Designing a minibinder against an algal mitochondrial protease

Our starting design is a 76-residue minibinder that lays a short strand alongside a strand of its target and rests its first helix on the neighbouring surface. The target is mitochondrial inner membrane protease subunit 1-like from Chlorellaceae, or possibly one domain of it. All the structures and changes in binding we discuss are computed, and none is measured.

Here is the target: MAAIYLVREYVVEFMVCIGPSMMPTFNPRGDVTLVEHVSVWTHNIQIGDVVLARSAQNPRHSVMKRVLGMEGDMVYIPSATKLGLGRTVEVPRGHVWLQGDNFANSTDSRHYGAVPYALLRGRVFLKVWPPWEAGWVERGLDLQPWQADELEKQRRQRAEEEAEQQRRQARLR

And here is the starting binder: PINAQNAAFGLAEFFYNNYSEEEFEKYQDYFGDDLGFGLDELEELAELINASGDYSKEGIDRIIREFVDRVRRERQ

Binder Leu35 and Phe37 form backbone hydrogen bonds with target Ile18 and Val16. The first helix covers target Phe14, Val32 and Trp129, while binder Glu21 and Asp33 make salt bridges to target Arg29 and Lys65. Each candidate carries substitutions in the best binder so far, which we call the template, and is compared with it.

We begin with phenylalanine 37 to leucine, and the predicted complex seems more loosely bound. Phe37 pairs with target Val16 and leans its ring against target Ile18. With leucine, no reliable placement of the binder emerges. Leucine can make the same backbone bonds, so the missing ring is the likely cause.

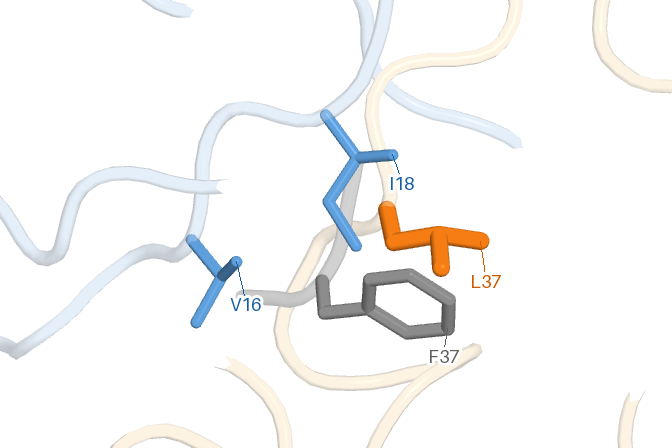
Phenylalanine 37 to leucine near target Val16 and Ile18, with the old side chain gray, the new one orange and target residues blue. The close-ups each come from a single predicted structure, whose polar contacts are dashed; the text goes by what most predictions agree on, which may be fewer bonds.

Think of leucine 11 to aspartate, alanine 12 to tyrosine and glutamate 21 to aspartate as a predicted downgrade. The original residues meet target Val16, Trp129 and Arg29 respectively, whereas the variant's position is uncertain. A charge beside valine or a bulky ring against tryptophan could each be responsible.

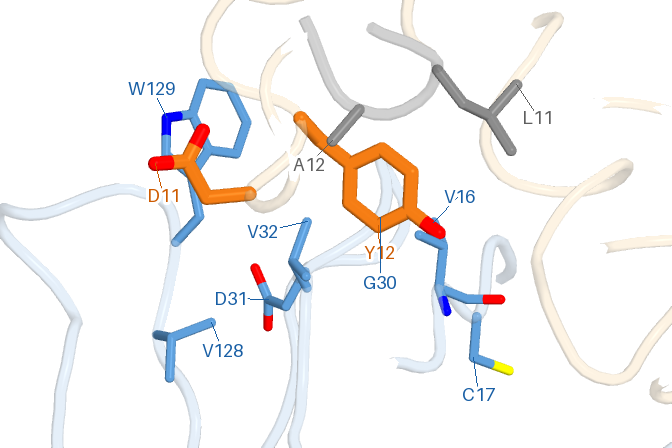
Leucine 11 to aspartate and alanine 12 to tyrosine, overlaid on the template's pose, near target Val16, Val32 and Trp129.

Should tyrosine 16 to asparagine be adopted, we expect the target to be held about equally tightly. Tyrosine hydrogen-bonds to target Asn27 and Asp31 and touches Arg29, Trp129 and Pro130; asparagine only grazes Arg29. Those tyrosine contacts apparently add little, or small gains elsewhere offset them. We keep the template.

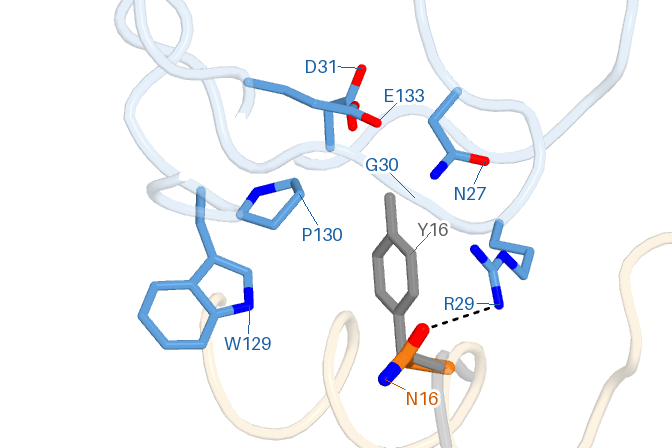
Tyrosine 16 to asparagine among target Asn27, Arg29, Asp31, Trp129 and Pro130.

For glycine 36 to isoleucine, the predicted binding outlook is strongly positive. Glycine, having no side chain, hardly reaches the target. Isoleucine projects from the binder's strand and nestles against target Met15, Cys17, Ser62, Val63 and Met64. It probably fills a vacant, largely hydrophobic hollow, and its branched shape also suits a strand. This becomes the template.

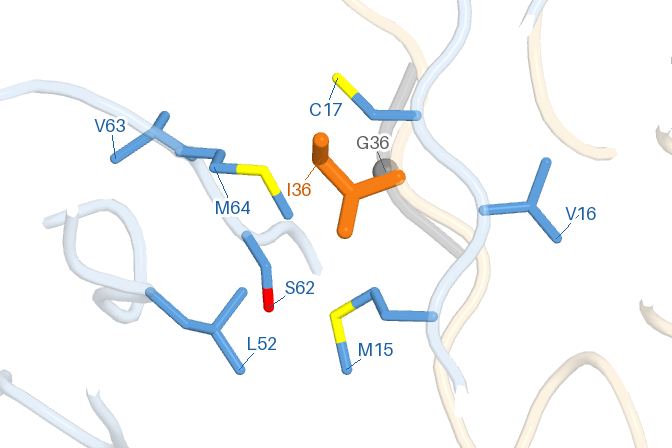
Glycine 36 to isoleucine among target Met15, Cys17, Ser62, Val63 and Met64.

With phenylalanine 9 to tryptophan, leucine 11 to phenylalanine and tyrosine 19 to phenylalanine, predicted binding weakens sharply. Trp9 keeps target Val128 and Trp129 but loses Val32, and position 11 shifts from target Val16 to Ile18. Position 19 brushes target Arg29 either way. The larger rings may fit poorly beneath the helix, though we cannot separate the substitutions.

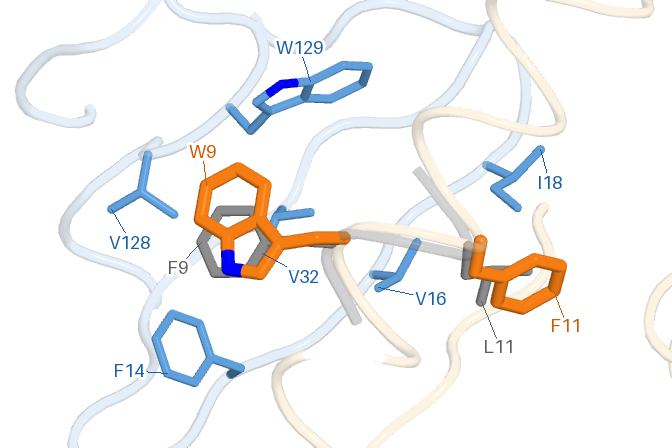
Phenylalanine 9 to tryptophan and leucine 11 to phenylalanine near target Val16, Ile18, Val32 and Trp129.

Now set phenylalanine 24 to valine, aspartate 34 to alanine and phenylalanine 37 to leucine against the template: the variant is predicted to bind more weakly. Val24 loses target Ile18, and Ala34 cannot make aspartate's hydrogen bonds to target Ser21. Leu37 keeps its backbone pairing but gives up the ring's contacts with target Val16 and Ile18, which fits our earlier result at that position.

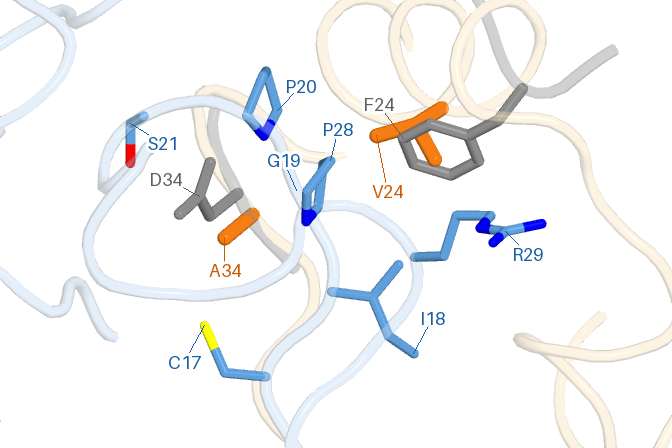
Aspartate 34 to alanine and phenylalanine 24 to valine near target Ile18, Ser21, Pro28 and Arg29.

With leucine 11 to aspartate, leucine 35 to methionine and arginine 75 to methionine, the modelled complex seems much more loosely bound. The template uses these positions to meet target Val16, Ile18 and His61, while the variant finds no dependable pose. Asp11 has now appeared in two weaker candidates, so we suspect its charge, although it is never tried alone.

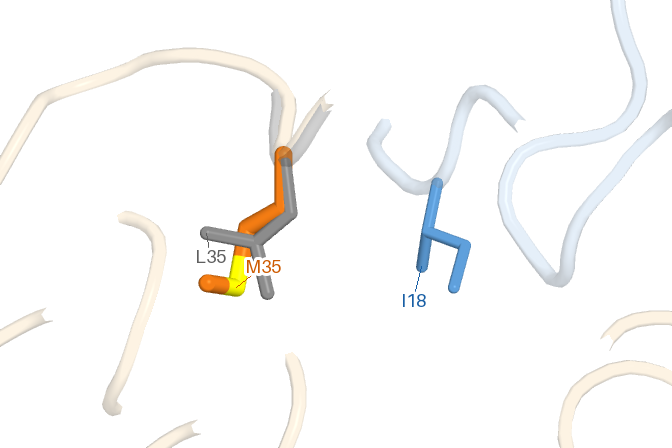
Leucine 35 to methionine beside target Ile18.

Think of glutamine 5 to phenylalanine, tyrosine 16 to arginine and leucine 39 to glutamine as a predicted upgrade. Position 5 still rests on target Phe14, and position 39 loses a backbone hydrogen bond to target Glu13. Arg16 forms salt bridges with target Asp31 and Glu133 and a hydrogen bond to the backbone of Gly30. A long, positive side chain seems well suited to this acidic spot. All three substitutions enter the template.

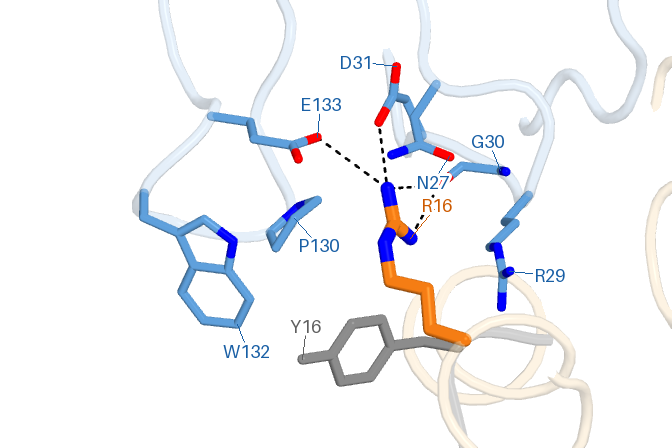
Tyrosine 16 to arginine among target Arg29, Gly30, Asp31 and Glu133.

Should arginine 16 to tyrosine be adopted, the target is expected to be held more weakly. Tyrosine stays against target Arg29, but the salt bridges to Asp31 and Glu133 disappear. This single reversal shows that arginine itself contributes to the prediction. Since tyrosine and asparagine were about equivalent earlier, charge is the likely advantage.

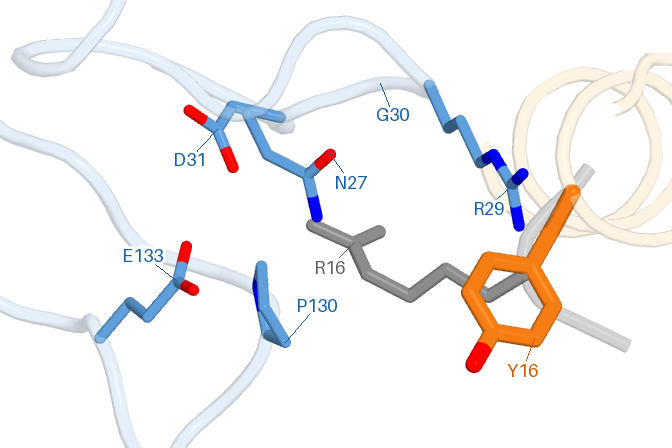
Arginine 16 to tyrosine near target Arg29, Asp31 and Glu133.

For glycine 38 to aspartate, the computed outlook is neutral. Glycine skims target Phe14 and Met15, whereas aspartate makes a salt bridge to target Arg121. Meanwhile, binder Ile36 loses touch with target Met64. A new charge pair need not help, perhaps because both partners must shed water to form it. The template stands.

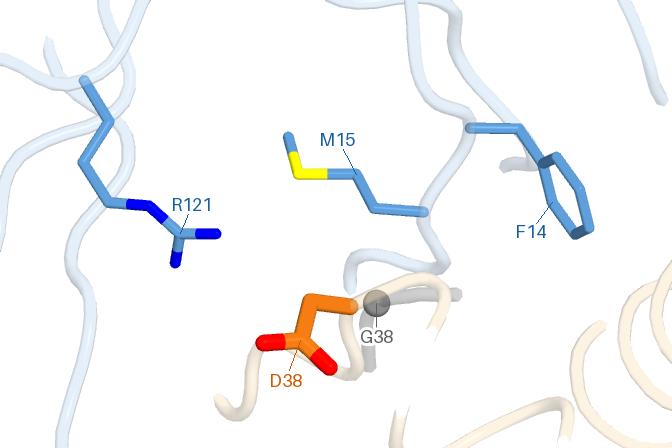
Glycine 38 to aspartate near target Phe14, Met15 and Arg121.

With phenylalanine 24 to tyrosine, predicted binding weakens. The ring still meets target Ile18 and Arg29 but leaves Pro28, and binder Phe15 and Tyr19 lose contacts with that arginine. The added hydroxyl may disturb the fit around this target loop, though the contacts do not settle the reason.

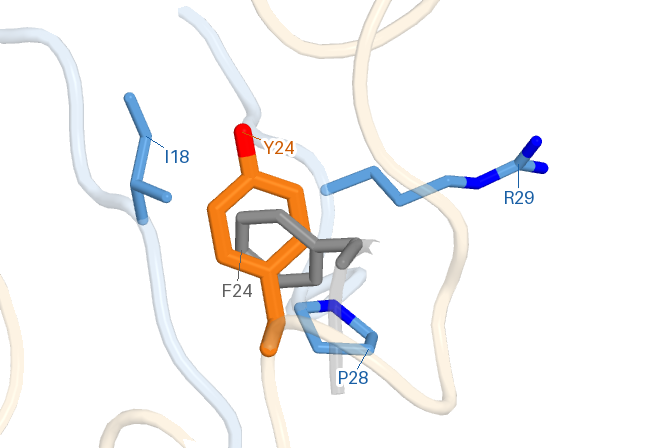
Phenylalanine 24 to tyrosine near target Ile18, Pro28 and Arg29, with the old binder overlaid on the new pose.

So how do phenylalanine 15 to aspartate, glutamate 21 to aspartate and glutamine 28 to serine compare with the template? The variant is predicted to bind far more weakly. Phe15 covers target Ile18 and Arg29, Glu21 grazes Arg29, and Gln28 touches target Pro20. The variant cannot be placed with any assurance. Putting a charge where a ring meets isoleucine is a plausible cause, but it is not isolated.

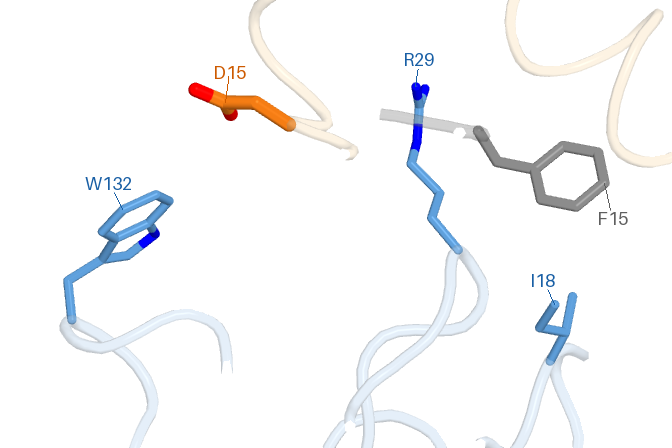
Phenylalanine 15 to aspartate, overlaid on the template's pose, near target Ile18, Arg29 and Trp132.

With phenylalanine 14 to tryptophan, aspartate 33 to serine and glycine 38 to aspartate, the modelled complex seems about as tightly bound as before. Binder position 14 makes no lasting target contact with either ring. Ser33 gives up the salt bridge to target Lys65, and Asp38 again finds target Arg121. Since Asp38 alone was neutral, the bridge from position 33 looks dispensable. We keep the template.

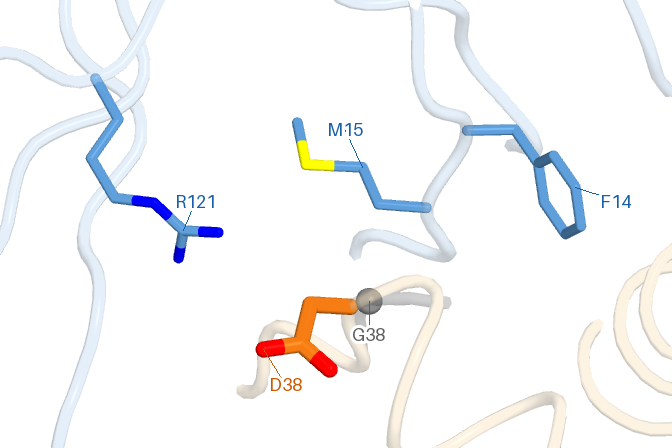
Glycine 38 to aspartate beside target Phe14, Met15 and Arg121.

Think of aspartate 33 to serine, leucine 35 to isoleucine and glutamate 74 to arginine as an upgrade in predicted binding. Ile35 preserves the backbone pairing with target Ile18 and adds side-chain contact with it. Ser33 drops its salt bridge, while neighbouring Asp34 gains target Val63 and a hydrogen bond to the backbone of Met64. Position 74 goes from brushing target Arg60 to no stable contact. The strand may be better seated, but credit belongs to the group, which we carry forward.

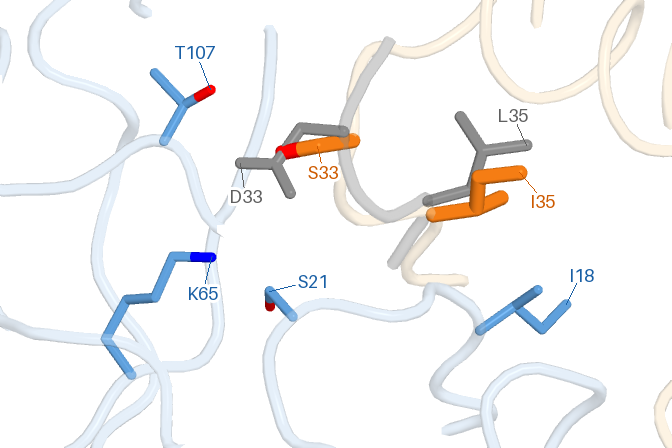
Leucine 35 to isoleucine and aspartate 33 to serine near target Ile18, Ser21 and Lys65.

Should phenylalanine 31 to tyrosine, serine 33 to tyrosine and isoleucine 35 to leucine be adopted, we expect a weaker hold on the target. Position 31 loses its backbone hydrogen bond to target His61, which Tyr33 now touches. Leu35 loses side-chain contact with target Ile18, and binder Asp34 lets go of target Val63 and Met64. This fits a preference for isoleucine at 35 without proving it.

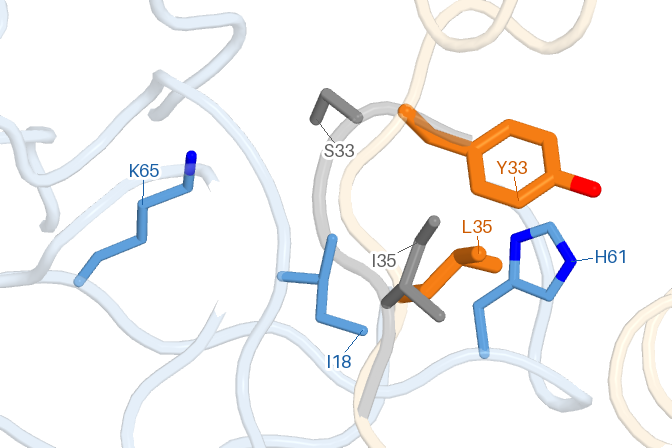
Isoleucine 35 to leucine and serine 33 to tyrosine near target Ile18, His61 and Lys65.

For alanine 8 to glutamate, phenylalanine 9 to leucine and isoleucine 36 to lysine, the predicted outlook is strongly negative. The binder moves to a different pose. Positions 8 and 9 abandon target Phe14, Val32 and Trp129 for Leu143, Pro78 and Phe103, and Lys36 pairs with target Asp142, leaving the hollow that isoleucine filled. The original hydrophobic surfaces probably cannot accommodate the new charges.

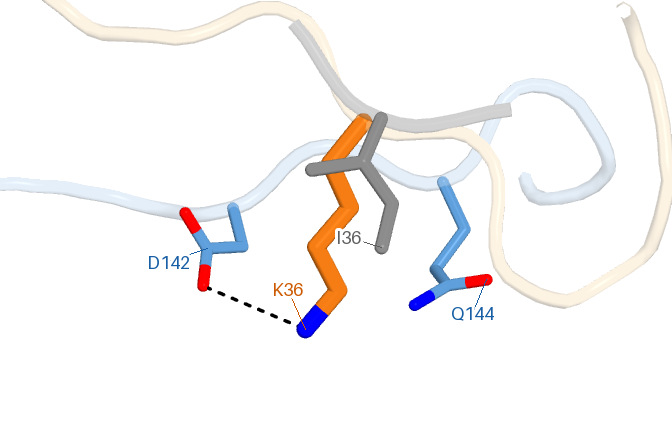
Isoleucine 36 to lysine near target Asp142 and Gln144, with the old binder overlaid on the new pose.

With glutamate 13 to leucine, glutamate 21 to aspartate and phenylalanine 24 to leucine, predicted binding weakens. Each position keeps its target partners: Trp129 for 13, Arg29 for 21, and Ile18 and Arg29 for 24. Elsewhere, binder Ala4, Ala8 and Gln39 lose target Phe14. That suggests a shift in seating, which the local contacts do not explain.

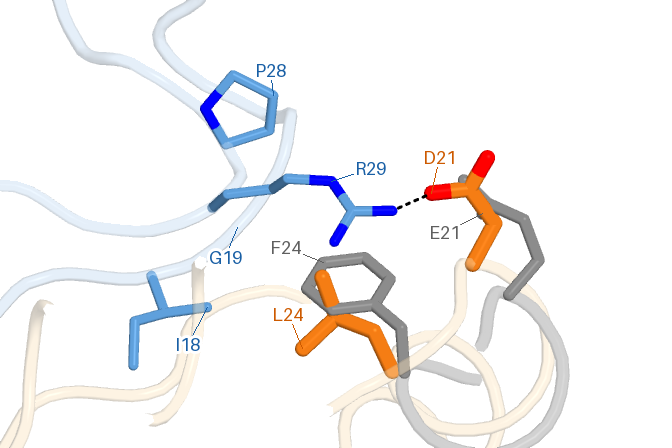
Phenylalanine 24 to leucine and glutamate 21 to aspartate near target Ile18, Pro28 and Arg29.

The best design overall therefore carries Phe5, Arg16, Ser33, Ile35, Ile36, Gln39 and Arg74. Its interface is modelled with confidence, and it is predicted to bind far better than the start.

Here is its sequence: PINAFNAAFGLAEFFRNNYSEEEFEKYQDYFGSDIIFGQDELEELAELINASGDYSKEGIDRIIREFVDRVRRRRQ

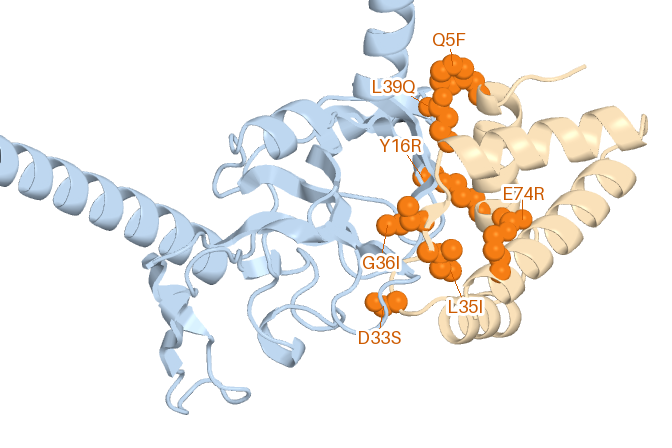
The final complex, with the target pale blue, the binder pale orange and side chains that differ from the start as orange spheres.

So what does this target want? The predictions favor a binder strand paired with target Val16 and Ile18, with isoleucine at 36 filling the hollow by target Met15, Val63 and Met64. They favor phenylalanine over leucine at binder 37, phenylalanine over tyrosine at 24, and arginine at 16 to reach target Asp31 and Glu133. Single substitutions support each of those side chains.

On the less direct evidence of grouped substitutions, they favor isoleucine at binder 35, aspartate at 34 to hydrogen-bond with target Ser21, and a nonpolar helix face of Ala8, Phe9, Leu11, Ala12 and Phe15. They argue against charges on that face or at 36, and against bulkier residues at 9, 11 and 12. Salt bridges from binder 33 or 38 appear optional, so the predicted priorities are the strand, its hydrophobic packing and the well-placed arginine.